Shaping a nanobody against an acyl-CoA dehydrogenase family protein

The starting design was a nanobody seated on a mostly helical face of an acyl-CoA dehydrogenase family protein from Actinomadura madurae. All structures and effects on binding described here were predicted by computer, not measured.

Target sequence: MGGCADSVAALWQDEGRWFVADVPAATVTVVPGHDLAGQPRDDVQVDLAALRGVPVAEPVRREYLLRGALARAVQSTGALEQAVELSISHTSQRHQFGRPIAKFQAVQQLVADAACESALARAATDAAVAALVRGTDTLDELELRIAIARSVTGHAISVVVRNAHQVHGAIGTTLEHPLHEVTLPALAWRAEFGSLDHWDQRLTDLLIGAGGRAWQLGVPLR

Starting design: QVQLVESGGGLVQAGGSLRLSCTASGRDLNIFVMAWFRQAPGKEREFLATVLWDSGGTYYMDSVKGRFTISRDKGKNTVYLQMDSLKPEDTAVYYCTAELSSSPGGEYWGQGTQVTVSS

Structure prediction before any mutation:
């Protein structure tokens, strides 16, 4: 974020070098839109050829990419929570063999596993947001929190998307049922600002570099 | 052990079309979702489109929506990417990915196929 309420920060790559510019809001095309959960989200379009950027120091570029990575984890977590809500509603309303499918133990297990993964993603993501807001972490400490959030959220996406679509069946992709509009963008967001493989590897590298302190599973990192 | 093999890449004139294929093979192949990515030289890998295997539900990035179409043939374990109105900016290595129902968090990647769009 720039220091001016009327500007947008842009980061781009040109010929192998990274550049940043504060772009006046008056030169930006805003396209009204919604995310796939139906919530308002505006798109911002900028003509890169008209910009005059400055080269980016590596710590500034790194922090920008980390904030983008966390933002996608936050979006994904919201989508996972919505997918769980839709699954609970659907399984309570859909009947087979004279009862709601929520009464079958296999369906209960699929929904419970999805809810658990969604809760883990929320916990990890909230912890990273809290660390960012508090502002007392080094960049390396913040990156560790974000790597945890991205790794946990990325694996949660696989479980929640799979289980939600399994309990919905084919109906989850129709116009009358918005499930795929919630779940499929999370797959795309998981690939932005680093893939799941990237963040899993980065988390491993950071833990090895920390001398094994995080081998004490169940002890939260700061 | 799942293998993904892309094919159909090549050189094409701007405005042209190309159809990529990616065939999955392996033991206990229970595909949940397949997707296409691309990576241009010096750029990050970019998600393009995905398709749910059973229902056929799709999602596209805005940059390719309306020009690219993802589809699948369940009998052949094959996903396709039909690319129309190609631009030089579409030049990249294209990768397919798959996630299986039985392997949460486990993505499989192909080795990629080159697409080059000339002016």
């Amino acid at each position: 974020m720039g220091g001016c309420a009327d500007s947008v920060a842009a980061l781009w790559q040109d010929e192998g070098r990274w550049f940043v510019a504060d772009v006046p809001a008056a030169t930006v095309t805003v396209v009204p839109g919604h995310d796939l959960a139906g919530q308002p989200r505006d798109d911002v379009q900028v003509d890169l050829a008209a910009l005059r950027g400055v080269p980016v120091a590596e710590p500034v570029r790194r922090e920008y990419l980390l904030r983008g990575a966390l933002a996608r984890a936050v979006q994904s977590t919201g989508a996972l929570e919505q997918a769980v809500e839709l699954s609970i509603s659907h399984t309570s309303q859909r009947h087979q063999f004279g009862r709601p499918i929520a009464k079958f133990q296999a369906v209960q297990q699929l929904v419970a596993d999805a809810a658990c993964e969604s809760a883990l993603a929320r916990a990890a993501t909230d912890a990273a947001v809290a660390a960012l807001v508090r502002g007392t972490d080094t960049l390396d400490e913040l990156e560790l929190r974000i790597a945890i959030a991205r790794s946990v959220t990325g694996h949660a996406i696989s479980v929640v998307v799979r289980n939600a679509h399994q309990v919905h069946g084919a109906i989850g992709t129709t116009l009358e049922h918005p499930l795929h509009e919630v779940t499929l963008p999370a797959l795309a967001w998981r690939a932005e600002f680093g893939s799941l493989d990237h963040w899993d590897q980065r988390l491993t590298d950071l833990l090895i570099g920390a001398g094994g302190r995080a081998w004490q599973l169940g002890v939260p990192l700061r | 052990q799942v293998q993904l093999v892309e094919s159909g890449g090549g050189l094409v004139q701007a405005g042209g079309s190309l159809r990529l294929s990616c065939t999955a093979s392996g033991r206990d192949l229970n595909i949940f979702v397949m997707a296409w990515f691309r990576q241009a030289p010096g750029k990050e890998r970019e998600f393009l489109a995905t398709v749910l295997w059973d229902s056929g539900g799709t999602y596209y990035m805005d940059s390719v929506k309306g020009r690219f179409t993802i589809s699948r043939d369940k009998g052949k374990n094959t996903v396709y990417l039909q690319m129309d109105s190609l631009k030089p900016e579409d030049t990249a290595v294209y990768y397919c990915t798959a996630e299986l129902s039985s392997s949460p968090g486990g993505e499989y990647w192909g080795q990629g196929t080159q697409v080059t769009v000339s002016s």

With each chain numbered sequentially, the binder's F32 in CDR1 lay against target V161 and R162. CDR2 gathered around target L184, and framework residues F37 and F47 covered target A191 and A188. CDR3 made polar contacts with target S158, R162 and R190.

Trial 1 made the binder mutation V33E in CDR1, where the valine grazed target L187. The variant ranked far lower than the starting design and could not be placed with confidence. Burying a charge beside a leucine was probably too costly.

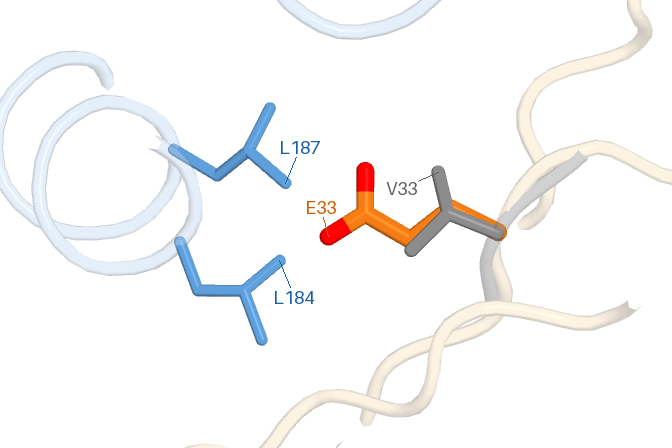
V33E overlaid on the earlier pose near target L184 and L187, with the old side chain gray, the new one orange and target residues blue. These views use one predicted model apiece and draw its polar contacts as dashes; the text counts only contacts that most of the models share.

Trial 2 tested E99D in CDR3. The glutamate had a hydrogen bond to target S158 and a salt bridge with target R190. This design ranked far lower, with no reliable pose. Aspartate keeps the charge but is one carbon shorter, so reach likely mattered.

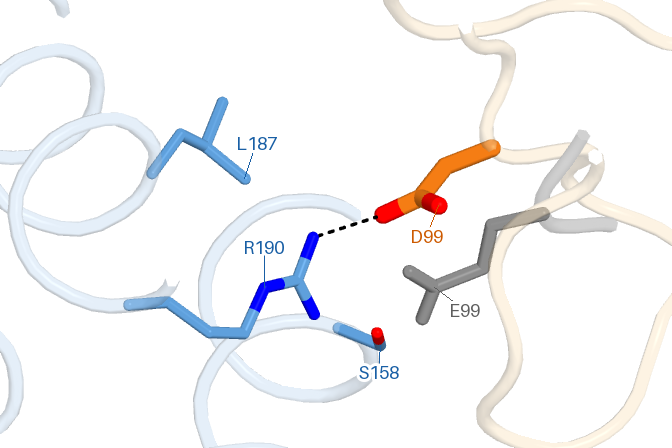
E99D with target S158, L187 and R190.

In trial 3, G105H replaced a CDR3 glycine whose backbone hydrogen-bonded to target S158. It ranked higher and became the running best. The histidine found no lasting partner, but the pose shifted: binder S103 gained a backbone hydrogen bond to target R162, while binder P104 lost its packing there. Any benefit seemed indirect, perhaps through loop shape.

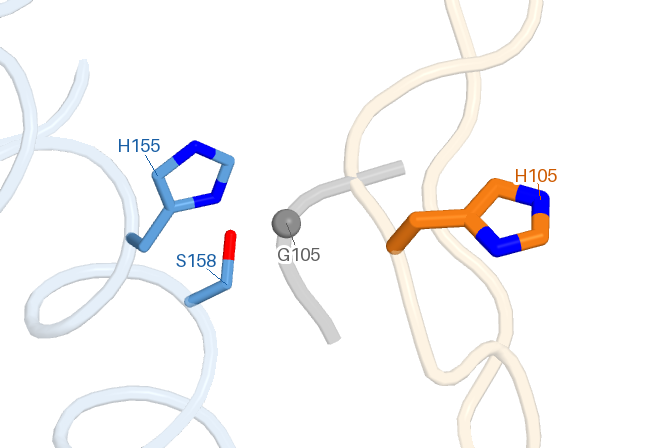
G105H with target H155 and S158.

Trial 4 combined S55G in CDR2 with S101W and E107L in CDR3. Binder S55 had packed against and hydrogen-bonded to target T173, S101 had brushed target R162, and E107 had paired with target R190. The combination ranked higher, and all three mutations were carried forward. The tryptophan lay across target R162, H165 and Q166. The glycine made only faint contact and the leucine nothing steady, while binder D54 settled against target T173 and binder E99 lost its bond to target S158. An indole ring suits the flat groups of arginine and histidine and may have outweighed the lost polar contacts, but no mutation was tested alone.

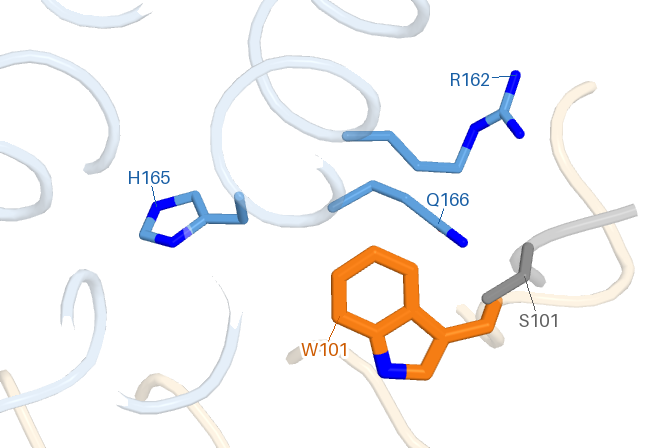
S101W with target R162, H165 and Q166.

Trial 5 introduced F32Q, removing a CDR1 ring that rested on target V161, R162 and H165. The result ranked far lower than the running best. Glutamine kept only the arginine contact, and binder D54 left target T173. Although binder E99 regained its hydrogen bond, that apparently could not replace the broad aromatic surface.

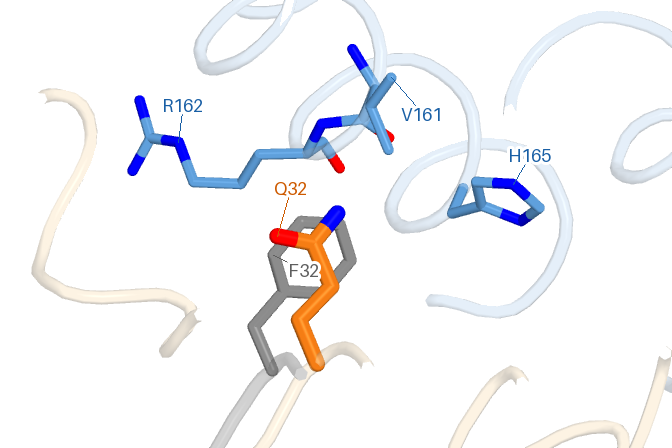
F32Q with target V161, R162 and H165.

Trial 6 changed CDR2 through L52Q, G57V and T58N. The leucine had sat against target H165, T173 and L184. The glycine had skimmed target L175, H180 and L184, and the threonine just L184. Together the mutations ranked far lower, and no dependable pose emerged. Lost hydrophobic packing or crowding at the glycine site could each have been responsible.

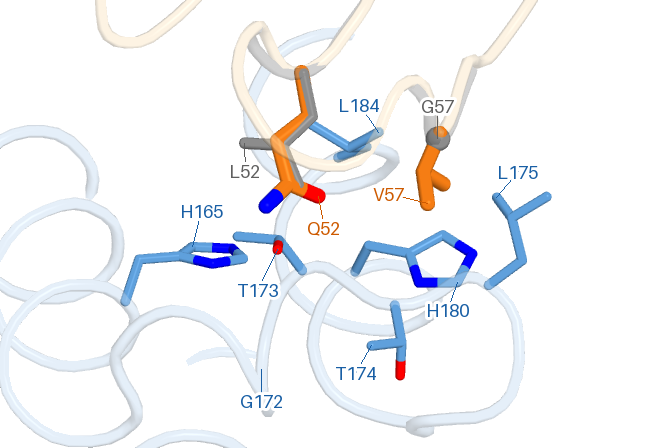
L52Q and G57V overlaid on the earlier pose, with target residues including H165, T173, L175, H180 and L184.

Trial 7 altered that same leucine alone, as L52I. It ranked lower. Isoleucine kept target T173 and L184 but traded H165 for H180. Binder G55 and G57 gained backbone hydrogen bonds to target T173, while binder D54 lost its packing there. Leucine, which branches farther from the backbone, probably fitted the space beside target H165 better.

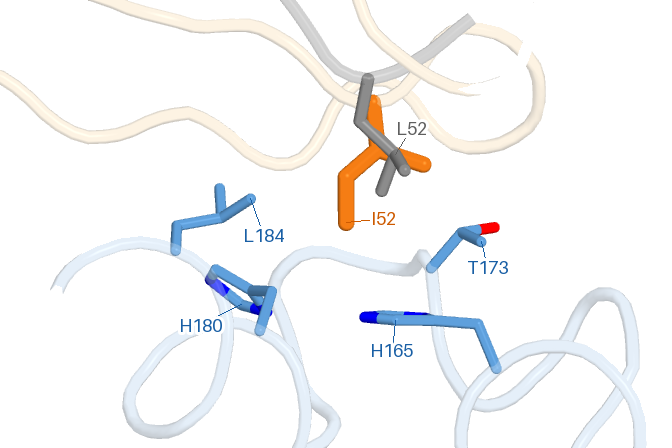
L52I with target H165, T173, H180 and L184.

Trial 8 brought together D54Q, G55H and W101E. The aspartate had leaned on target T173, the glycine had grazed target T173 and L175, and the tryptophan had covered target R162, H165 and Q166. This variant ranked far lower. In a shifted pose, the histidine met target G169, A170 and T173, but the glutamine had no stable partner and the glutamate hardly reached target R162. Binder F32 and L52 also lost some packing. Removing the indole was a plausible cause, though inseparable from the CDR2 changes.

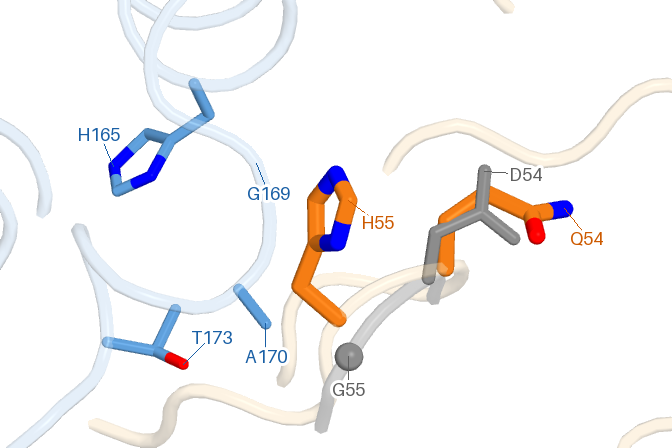
G55H and D54Q near target H165, G169, A170 and T173, with the old binder overlaid on the new pose.

In trial 9, T50I replaced a CDR2 threonine that lay against target L184. The design ranked higher and took over as the running best. Isoleucine held that contact and also reached target L187. Exchanging a hydroxyl for a larger hydrocarbon group likely suited this pair of leucines.

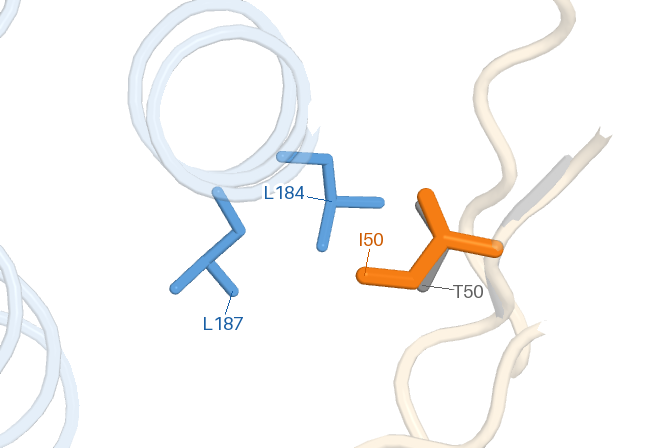
T50I near target L184 and L187, with the old binder overlaid on the new pose.

Trial 10 made L100I in CDR3, where the leucine's backbone hydrogen-bonded to target R162. It ranked lower than the running best. The pose moved, and the isoleucine made no consistent contact. Branching close to the main chain may have disfavored the loop shape needed for that bond.

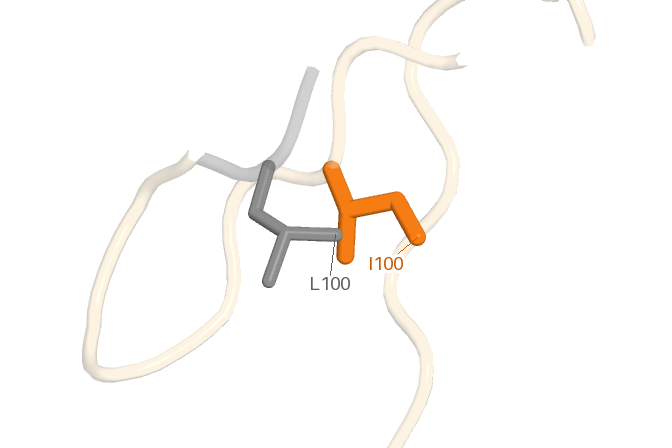
L100I, with no target residue near enough to be drawn.

Trial 11 tested G55T, at the CDR2 glycine lightly touching target T173 and L175. The variant ranked lower. Threonine packed against target T173 and hydrogen-bonded to it, including to its backbone, while binder D54 lost its contact there. That loss or reduced loop flexibility may have mattered, but the contacts gave no clear explanation.

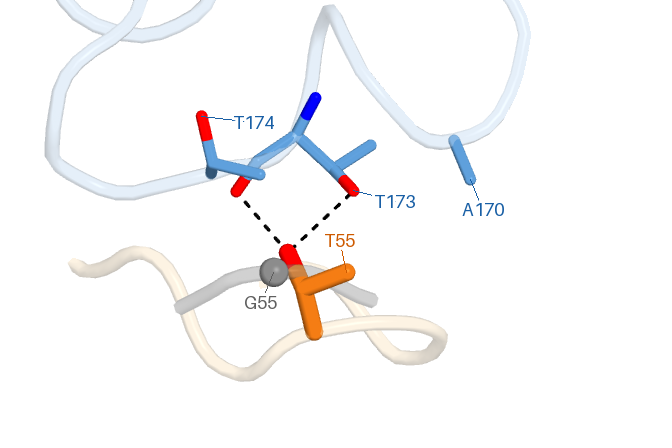
G55T with target A170, T173 and T174.

Trial 12 joined G57E and Y59D in CDR2 with S103A in CDR3. The glycine had lain close to target L175, H180 and L184, the tyrosine had covered target L184, P185 and A188, and the serine's backbone had bonded to target R162. The set ranked far lower, leaving the binder's placement uncertain. Two carboxylates beside a largely nonpolar patch were the likeliest problem, although neither was isolated.

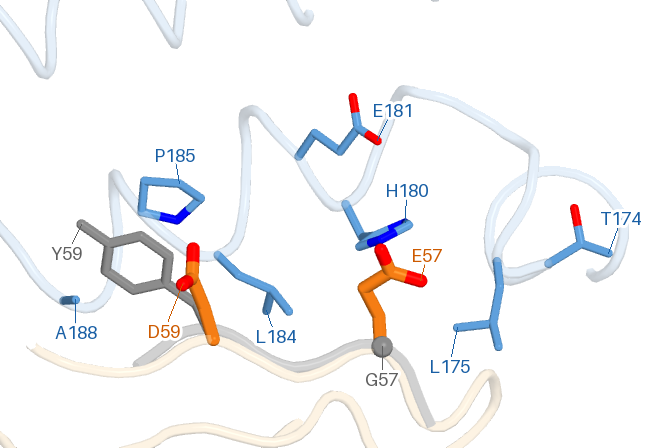
Y59D and G57E overlaid on the earlier pose, with target residues including H180, E181, L184, P185 and A188.

Trial 13 changed only that glycine, through G57S. This design ranked far lower. Serine made just glancing contact with target T173, H180 and L184, and the pose shifted. Binder W53 gained target A170, but binder V33 and L52 lost their packing on target L187 and T173, respectively. The site probably needed glycine's size or backbone freedom, consistent with the variants carrying valine or glutamate there.

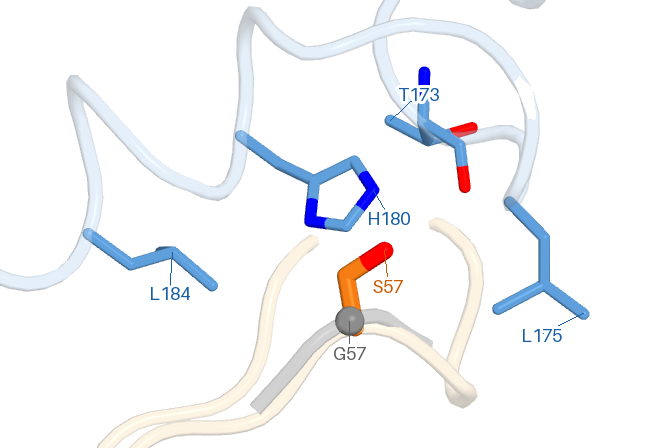
G57S with target T173, L175, H180 and L184.

Trial 14 introduced D54H in CDR2, where the aspartate rested on target T173. It ranked far lower, and the histidine scarcely reached that threonine. Like glutamine earlier, a larger residue may have fitted poorly, though so small a contact change did not explain the size of the drop.

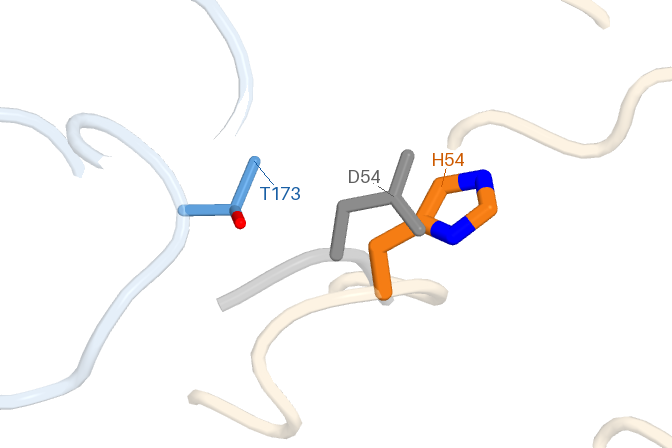
D54H with target T173.

The overall best was the design from trial 9, carrying T50I, S55G, S101W, G105H and E107L. It ranked far higher than the start, and its interface was predicted with confidence.

Final design: QVQLVESGGGLVQAGGSLRLSCTASGRDLNIFVMAWFRQAPGKEREFLAIVLWDGGGTYYMDSVKGRFTISRDKGKNTVYLQMDSLKPEDTAVYYCTAELWSSPHGLYWGQGTQVTVSS

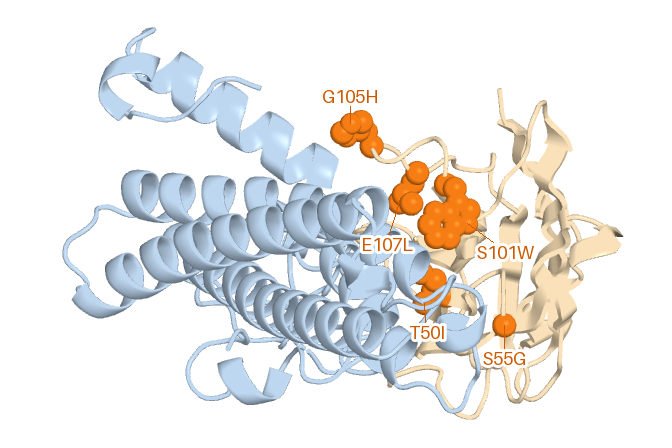
The whole final complex, with the target pale blue, the binder pale orange and side chains that differ from the start as orange spheres.

Against this target, the predictions favored nonpolar cover for the helix from L184 to A191, supplied by binder V33, F37, F47, I50, L52 and Y59. Around target R162 and H165 they favored aromatic rings, clearly at binder F32 and probably at W101. Binder E99 offered a long acidic side chain that paired with target R162 and R190, while the backbone of binder L100, S103 and P104 hydrogen-bonded to target R162. Beside target T173, the preferred binder residues were aspartate at 54 and glycine at 55 and 57. The predictions disfavored new charges near target L184 and L187, a shorter acid at binder 99, isoleucine at binder 52 or 100, and even a small side chain at binder 57.